Q: The target is a cupin domain-containing protein from Actinomycetota.

Target sequence: MHGHAVQSRRPSMAGSKLIRFSEEATVARGDGIESIRLTPQPLEGQDFVMGTTSFPPGTAIRLHSHNCVEQVTVLEGEAVVELNGREMAVRPYDTTQVPAGEQHRFINSGETAMRILWVYGSTEVTRTFADTGETVEQFHRQ

Starting minibinder: ARRIRLEDLPPAAREAYDKLLAREGPPASVNAYEGVDEDGHRRVLVIVRLKSGEIRVLWVRID

Here is the predicted structure of the unmutated complex.
């Protein structure tokens, strides 16, 4: 007779997670721009997501807006932010607050890699391109 | 993206740069780059540092 050992369920810790940057998937954005999502799965009740984006020298993404607020902090490198029709130089730890619907982008203006830390005030994020008006999901789903 | 020389700007980027130069005067520095944006279109990025310390950016699709 072939028997099974019954395993009791262990209660999970209160949803705490350590998210290791080096273990998270890299998502290509084109032109060598890469994102790493640091909220791979929101906790129950979490209404924000965060991550980083790395920009090689001389790169930027298209001017765009989101369906939610966003904060962005420069972690390293030299950047220019285009925000609400203005270009401003930003240095490490400078932080932008971007309202929903406002057009913006970051530009690596330096000679080395530039990295930003971003936080979206929603777990469902869209991107609307300023030049075409097309709206896409910020993060791909399976 | 790769750096390109100002003399090698493609026509659309050249036109945009000339208009900016006419408005702002001679810059302190200019760096230009050619790359491909996230939907596969070629573009030129021009970063202009004005003598005032202000920065201007051109982003020009060239295909």
């Amino acid at each position: 007779m072939h028997g099974h050992a019954v395993q009791s369920r262990r209660p999970s810790m209160a949803g705490s997670k350590l998210i290791r940057f080096s273990e998270e998937a890299t998502v290509a954005r084109g032109d060598g721009i890469e994102s790493i999502r640091l909220t791979p799965q929101p906790l129950e009740g979490q209404d924000f997501v965060m991550g980083t984006t790395s920009f090689p020298p001389g790169t930027a993404i298209r001017l765009h807006s989101h369906n939610c607020v966003e904060q962005v902090t420069v972690l390293e490198g030299e950047a220019v932010v285009e925000l609400n029709g203005r270009e401003m130089a930003v240095r490490p730890y400078d932080t932008t607050q971007v309202p929903a619907g406002e057009q913006h982008r970051f530009i690596n203006s330096g000679e080395t890699a530039m990295r930003i830390l971003w936080v979206y005030g929603s777990t469902e994020v869209t991107r609307t391109f300023a030049d075409t008006g097309e709206t896409v999901e910020q993060f791909h789903r399976q | 993206a790769r750096r390109i020389r100002l003399e090698d700007l493609p026509p659309a980027a050249r036109e945009a740069y000339d208009k900016l130069l006419a408005r702002e005067g001679p810059p302190a520095s200019v760096n230009a780059y050619e790359g491909v944006d996230e939907d596969g279109h070629r573009r030129v990025l021009v970063i202009v540092r004005l003598k005032s310390g202000e920065i201007r950016v051109l982003w020009v699709r060239i295909d």

A: Every structure and effect on binding described here is computed, not measured in a laboratory.

Q: Is the G35->E mutant a better binder than the starting design?

A: No, it is predicted to be far poorer. G35, in the binder's first strand, only grazes target D31, and with glutamate the binder has no reliable placement. Crowding or repulsion from D31 could be responsible.

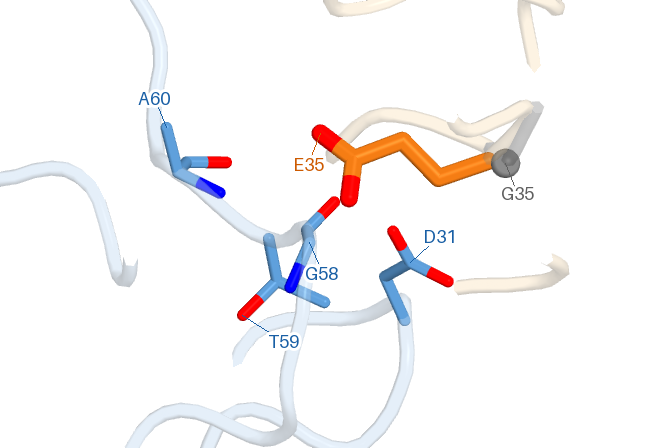
G35->E is overlaid on the earlier pose near target D31, G58, T59 and A60, with the old side chain gray, the new one orange and target residues blue. In every panel, a dashed line is a polar contact in that particular model; the description keeps to bonds found in a majority of the models.

Q: Does I55->E, in the third strand, improve binding?

A: No, predicted binding declines sharply. I55 rests against target V80 and A89, whereas the mutant finds no convincing pose. This nonpolar patch probably cannot repay a charged group for the water it must shed.

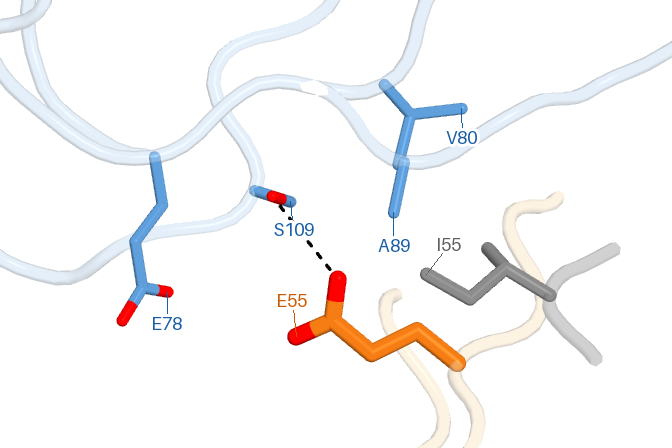
I55->E is shown with target E78, V80, A89 and S109.

Q: Does G35->R reduce the binder's hold on the target?

A: Yes, the modelled hold is greatly reduced, and the light touch on target D31 gives way to an uncertain pose. Since both charges fail here, lack of room is a likelier cause than charge.

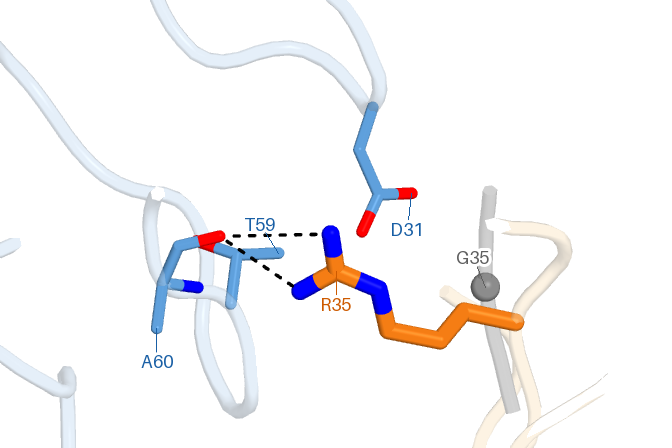
G35->R is shown with target D31, T59 and A60.

Q: Is Y33->P, in the first strand, better, worse or the same for binding?

A: Far worse, by prediction. Y33 lies against target G58, and the mutant cannot be placed with confidence. Proline removes both the ring and a backbone hydrogen-bond donor, so it may also disturb the strand.

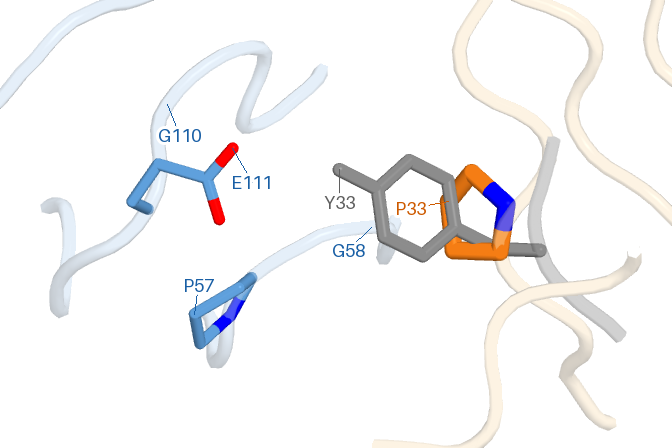
Y33->P is overlaid on the earlier pose near target P57, G58, G110 and E111.

Q: Is the effect of Y33->R on affinity positive, negative or null?

A: Strongly negative in the prediction, again with no dependable pose. Glycine leaves its backbone exposed, and a flexible, charged arginine may cover target G58 less well than a flat ring does.

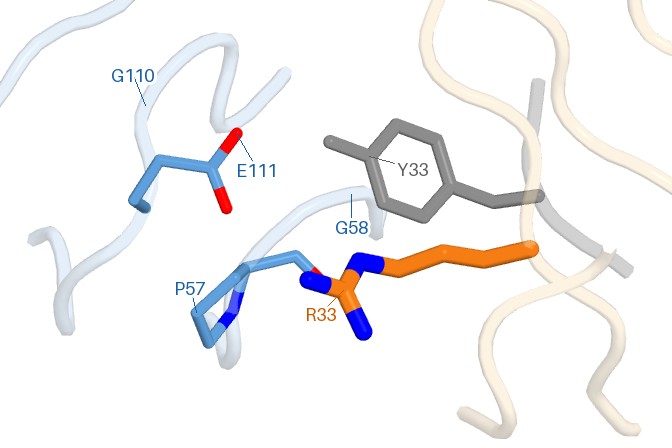
Y33->R is shown with target P57, G58, G110 and E111.

Q: Does W59->M, in the fourth strand, leave binding unchanged?

A: No, predicted binding goes up, making this the best design so far. Methionine keeps tryptophan's contacts with target A60 and R105 and adds R62, perhaps because a flexible chain fits more easily. Binder V36 gains a backbone-to-backbone hydrogen bond with target D31, while binder E38 loses its salt bridge to target R127 and binder R43 its hydrogen bond to target G58.

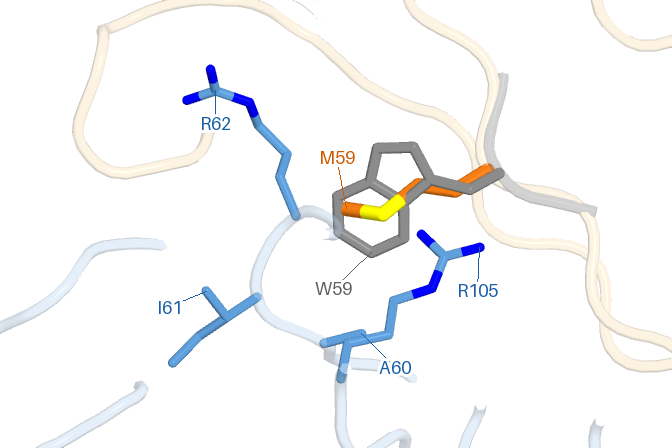
W59->M is shown with target A60, I61, R62 and R105.

Q: With M59 carried forward, does R43->Q make a better binder?

A: No, a much poorer one is predicted. R43, in the second strand, forms a salt bridge with target D131 and leans on target R62 despite their like charges. Glutamine only brushes target D31 and A60, and probably lacks the reach and charge to replace it.

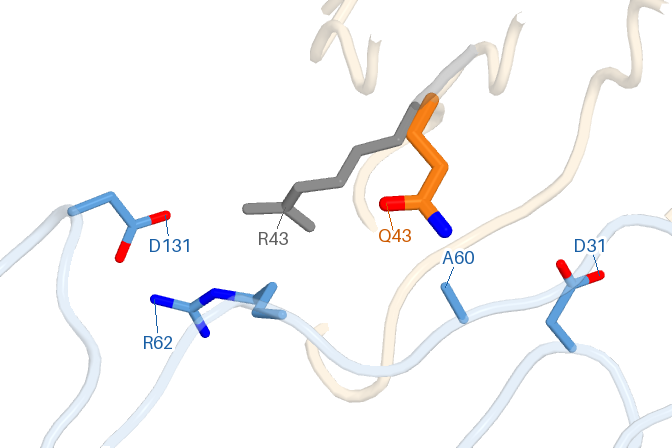
R43->Q is shown with target D31, A60, R62 and D131.

Q: Does N31->K, in the first strand, improve on the best design so far?

A: Yes, computed binding improves, and the change is kept. N31 has no lasting contact, but lysine hydrogen-bonds to the backbone of target S109 and pairs with target E111, as binder R3 now does too. A longer, positive side chain seems to suit this acidic loop.

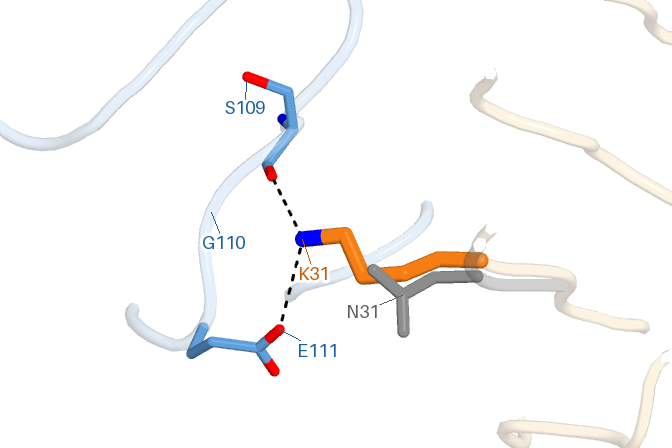
N31->K is shown with target S109, G110 and E111.

Q: On the N31->K/W59->M design, does L45->I loosen the hold?

A: Yes, the predicted hold is reduced. From the second strand, leucine touches target G58, T59 and I107, while isoleucine retains only T59. The two are equally large, so branching next to the backbone probably gives the less suitable shape.

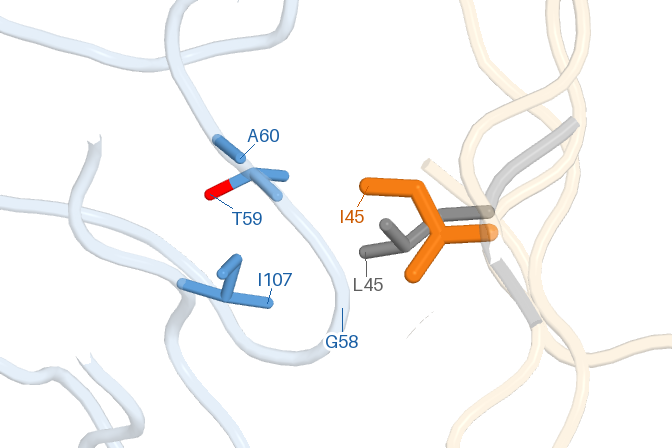
L45->I is shown with target G58, T59, A60 and I107.

Q: Is the loop change E38->Q better, worse or the same?

A: Worse, as modelled. Glutamate lies against target R29, whereas glutamine shifts to touch target I61 and hydrogen-bond to the backbone of target A60 and R62. Binder V36 loses its bond to target D31, and binder D37 its salt bridge to target R62, which may outweigh the gains.

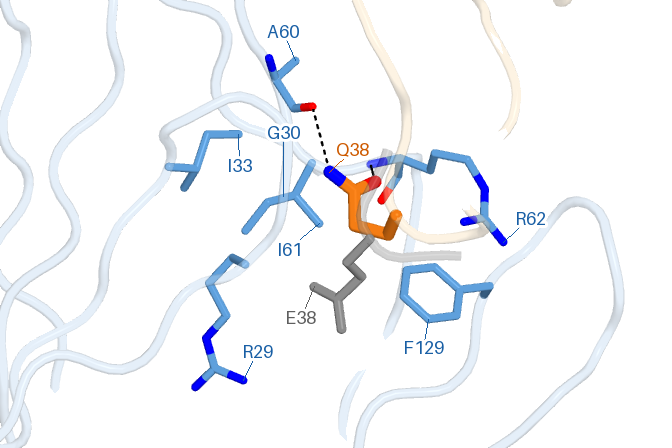
E38->Q is shown with target residues including R29, A60, I61 and R62.

Q: Is the effect of L45->A positive, negative or null?

A: Negative for predicted affinity. Alanine keeps contact with target G58 but gives up T59 and I107. A lone methyl group is probably too short to fill leucine's space.

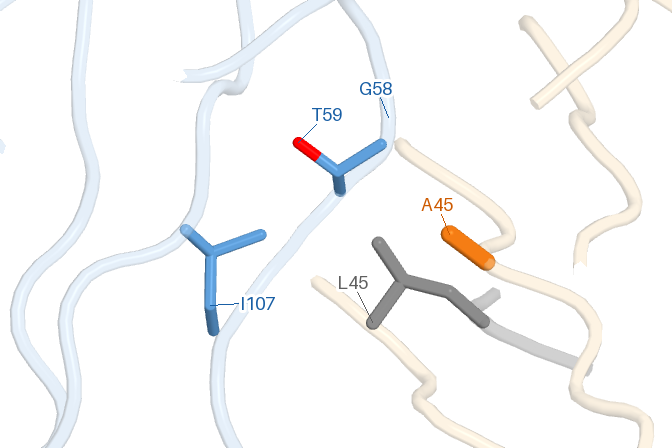
L45->A is shown with target G58, T59 and I107.

Q: Does E38->M leave binding unchanged?

A: Yes, predicted binding is about the same, so E38 stays. Methionine rests on target R29 just as glutamate does. This suggests that keeping the contact, which glutamine abandons, matters more than the negative charge.

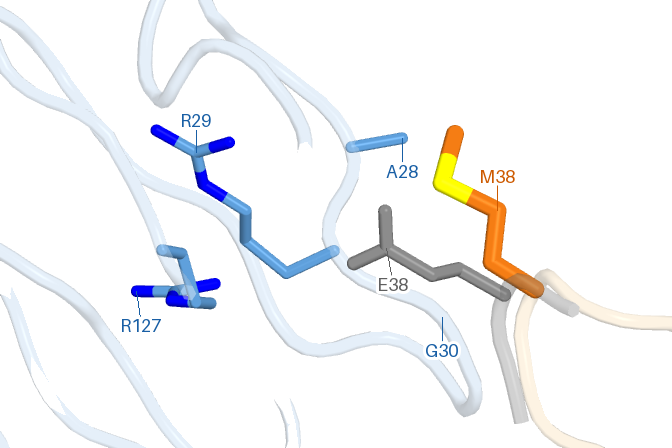
E38->M is shown with target A28, R29, G30 and R127.

Q: Is the V57->H mutant a better binder than the best design so far?

A: No, it is expected to be far poorer. In its loop, V57 touches target E87 and I107, with a backbone hydrogen bond to E87. Histidine keeps these and adds hydrogen bonds to target E82, E87 and R105, so the local contacts do not explain the drop. Binder V36 and D37 lose their links to the target, hinting that the bulkier ring shifts the fit.

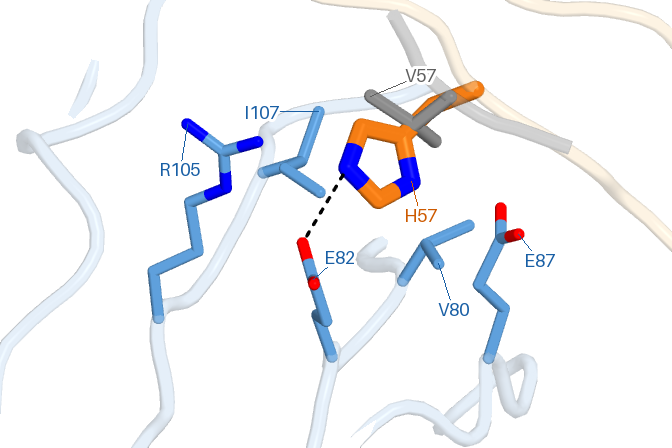
V57->H is shown with target V80, E82, E87, R105 and I107.

Q: Does binding improve with Y33->F?

A: No, it declines steeply in the prediction. The ring still meets target G58 and adds P57, but contacts elsewhere go, including binder D37 with target R62 and binder I47 with target I107. Tyrosine's hydroxyl appears to matter, though no contact shows why.

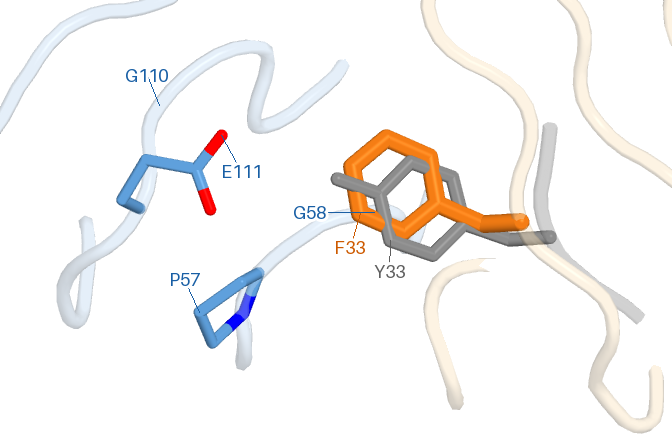
Y33->F is shown with target P57, G58, G110 and E111.

Q: Does L58->P, in a loop, weaken the hold?

A: No, the modelled hold becomes firmer, and P58 is kept. Neither residue makes steady contact with the target. The neighbouring binder V57 gains a backbone hydrogen bond to target R105, and binder Y33 picks up target P57, although some packing elsewhere is lost. Proline may help indirectly by restricting the loop's shape.

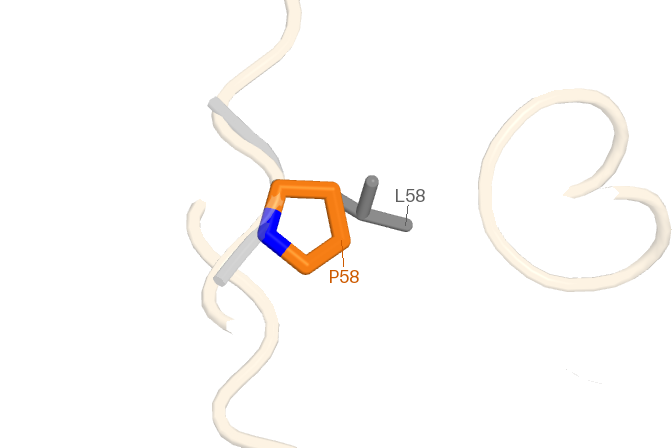
L58->P is shown with no target residue near enough to draw.

Q: Added to N31->K/L58->P/W59->M, is R43->E better, worse or the same?

A: Far worse, according to the prediction. Arginine's contacts with target D131 and R62 vanish, and glutamate finds no stable partner. Together with the glutamine result, this points to a need for a long, positive side chain.

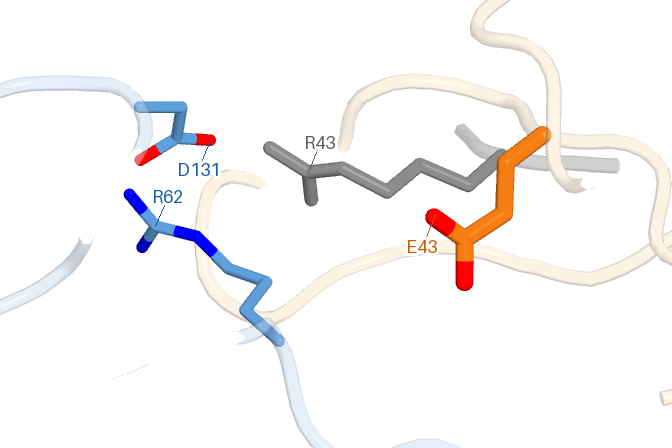
R43->E is shown with target R62 and D131.

Q: Is L45->N positive, negative or null for affinity?

A: Negative, as computed. Asparagine trades leucine's packing against target I107 for a hydrogen bond to the backbone of target G58. Isoleucine and alanine also lose I107, so that hydrophobic contact is probably leucine's main contribution.

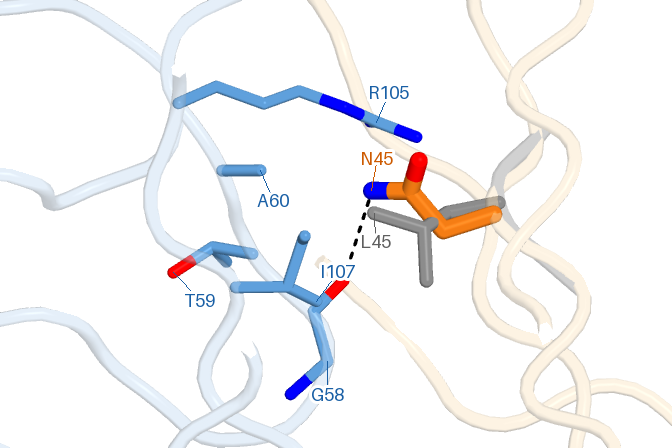
L45->N is shown with target G58, T59, A60, R105 and I107.

Q: Does binding stay the same with V57->K?

A: No, predicted binding goes down a long way. Lysine keeps contact with target I107 and forms salt bridges with target E82 and E87, but brings its charge close to target R105. Binder I55 also leaves target V80, and binder M59 leaves target R62. As with histidine, a larger polar residue seems to cost more elsewhere than it gains locally.

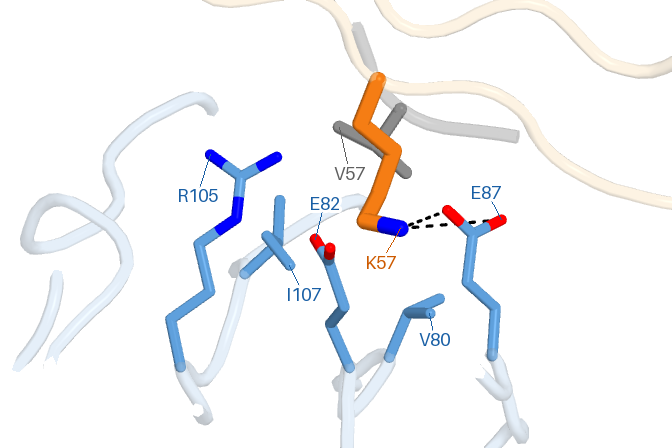
V57->K is shown with target V80, E82, E87, R105 and I107.

Q: Does M59->Q give a better binder?

A: No, the two are predicted to be on par, and M59 stays. Glutamine exchanges packing against target R62 for a hydrogen bond to target R105, apparently an even trade.

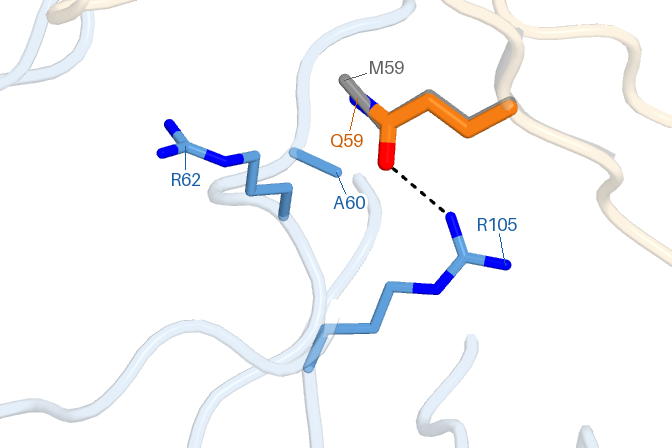
M59->Q is shown with target A60, R62 and R105.

Q: Which design is best overall?

A: It is N31->K/L58->P/W59->M, which has a confidently modelled interface and is predicted to bind far better than the start.

Final sequence: ARRIRLEDLPPAAREAYDKLLAREGPPASVKAYEGVDEDGHRRVLVIVRLKSGEIRVPMVRID

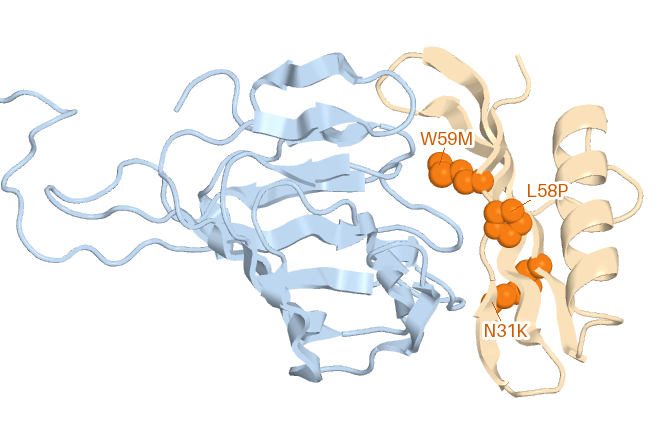
The final complex is shown with the target pale blue, the binder pale orange and side chains that differ from the start as orange spheres.

Q: What does this target want from a binder?

A: The predictions favor long, positive side chains at binder positions 31 and 43, reaching target E111 and D131 respectively. They also favor well-fitted nonpolar residues, with binder L45 and V57 on target I107 and binder I55 on target V80. Binder position 33 does best as tyrosine, over target P57 and G58, position 35 as glycine and position 58 as proline. There is more freedom at binder position 59, where flexible methionine or glutamine serves, and at 38, where glutamate or methionine can rest on target R29.

In the binder, the predictions argue against large charged residues at 35, an acid at 55, larger polar residues at 57, and giving up R43. Even the conservative Y33->F, L45->I and E38->Q lower predicted binding, and extra hydrogen bonds or salt bridges are no assurance of a gain when existing contacts are lost.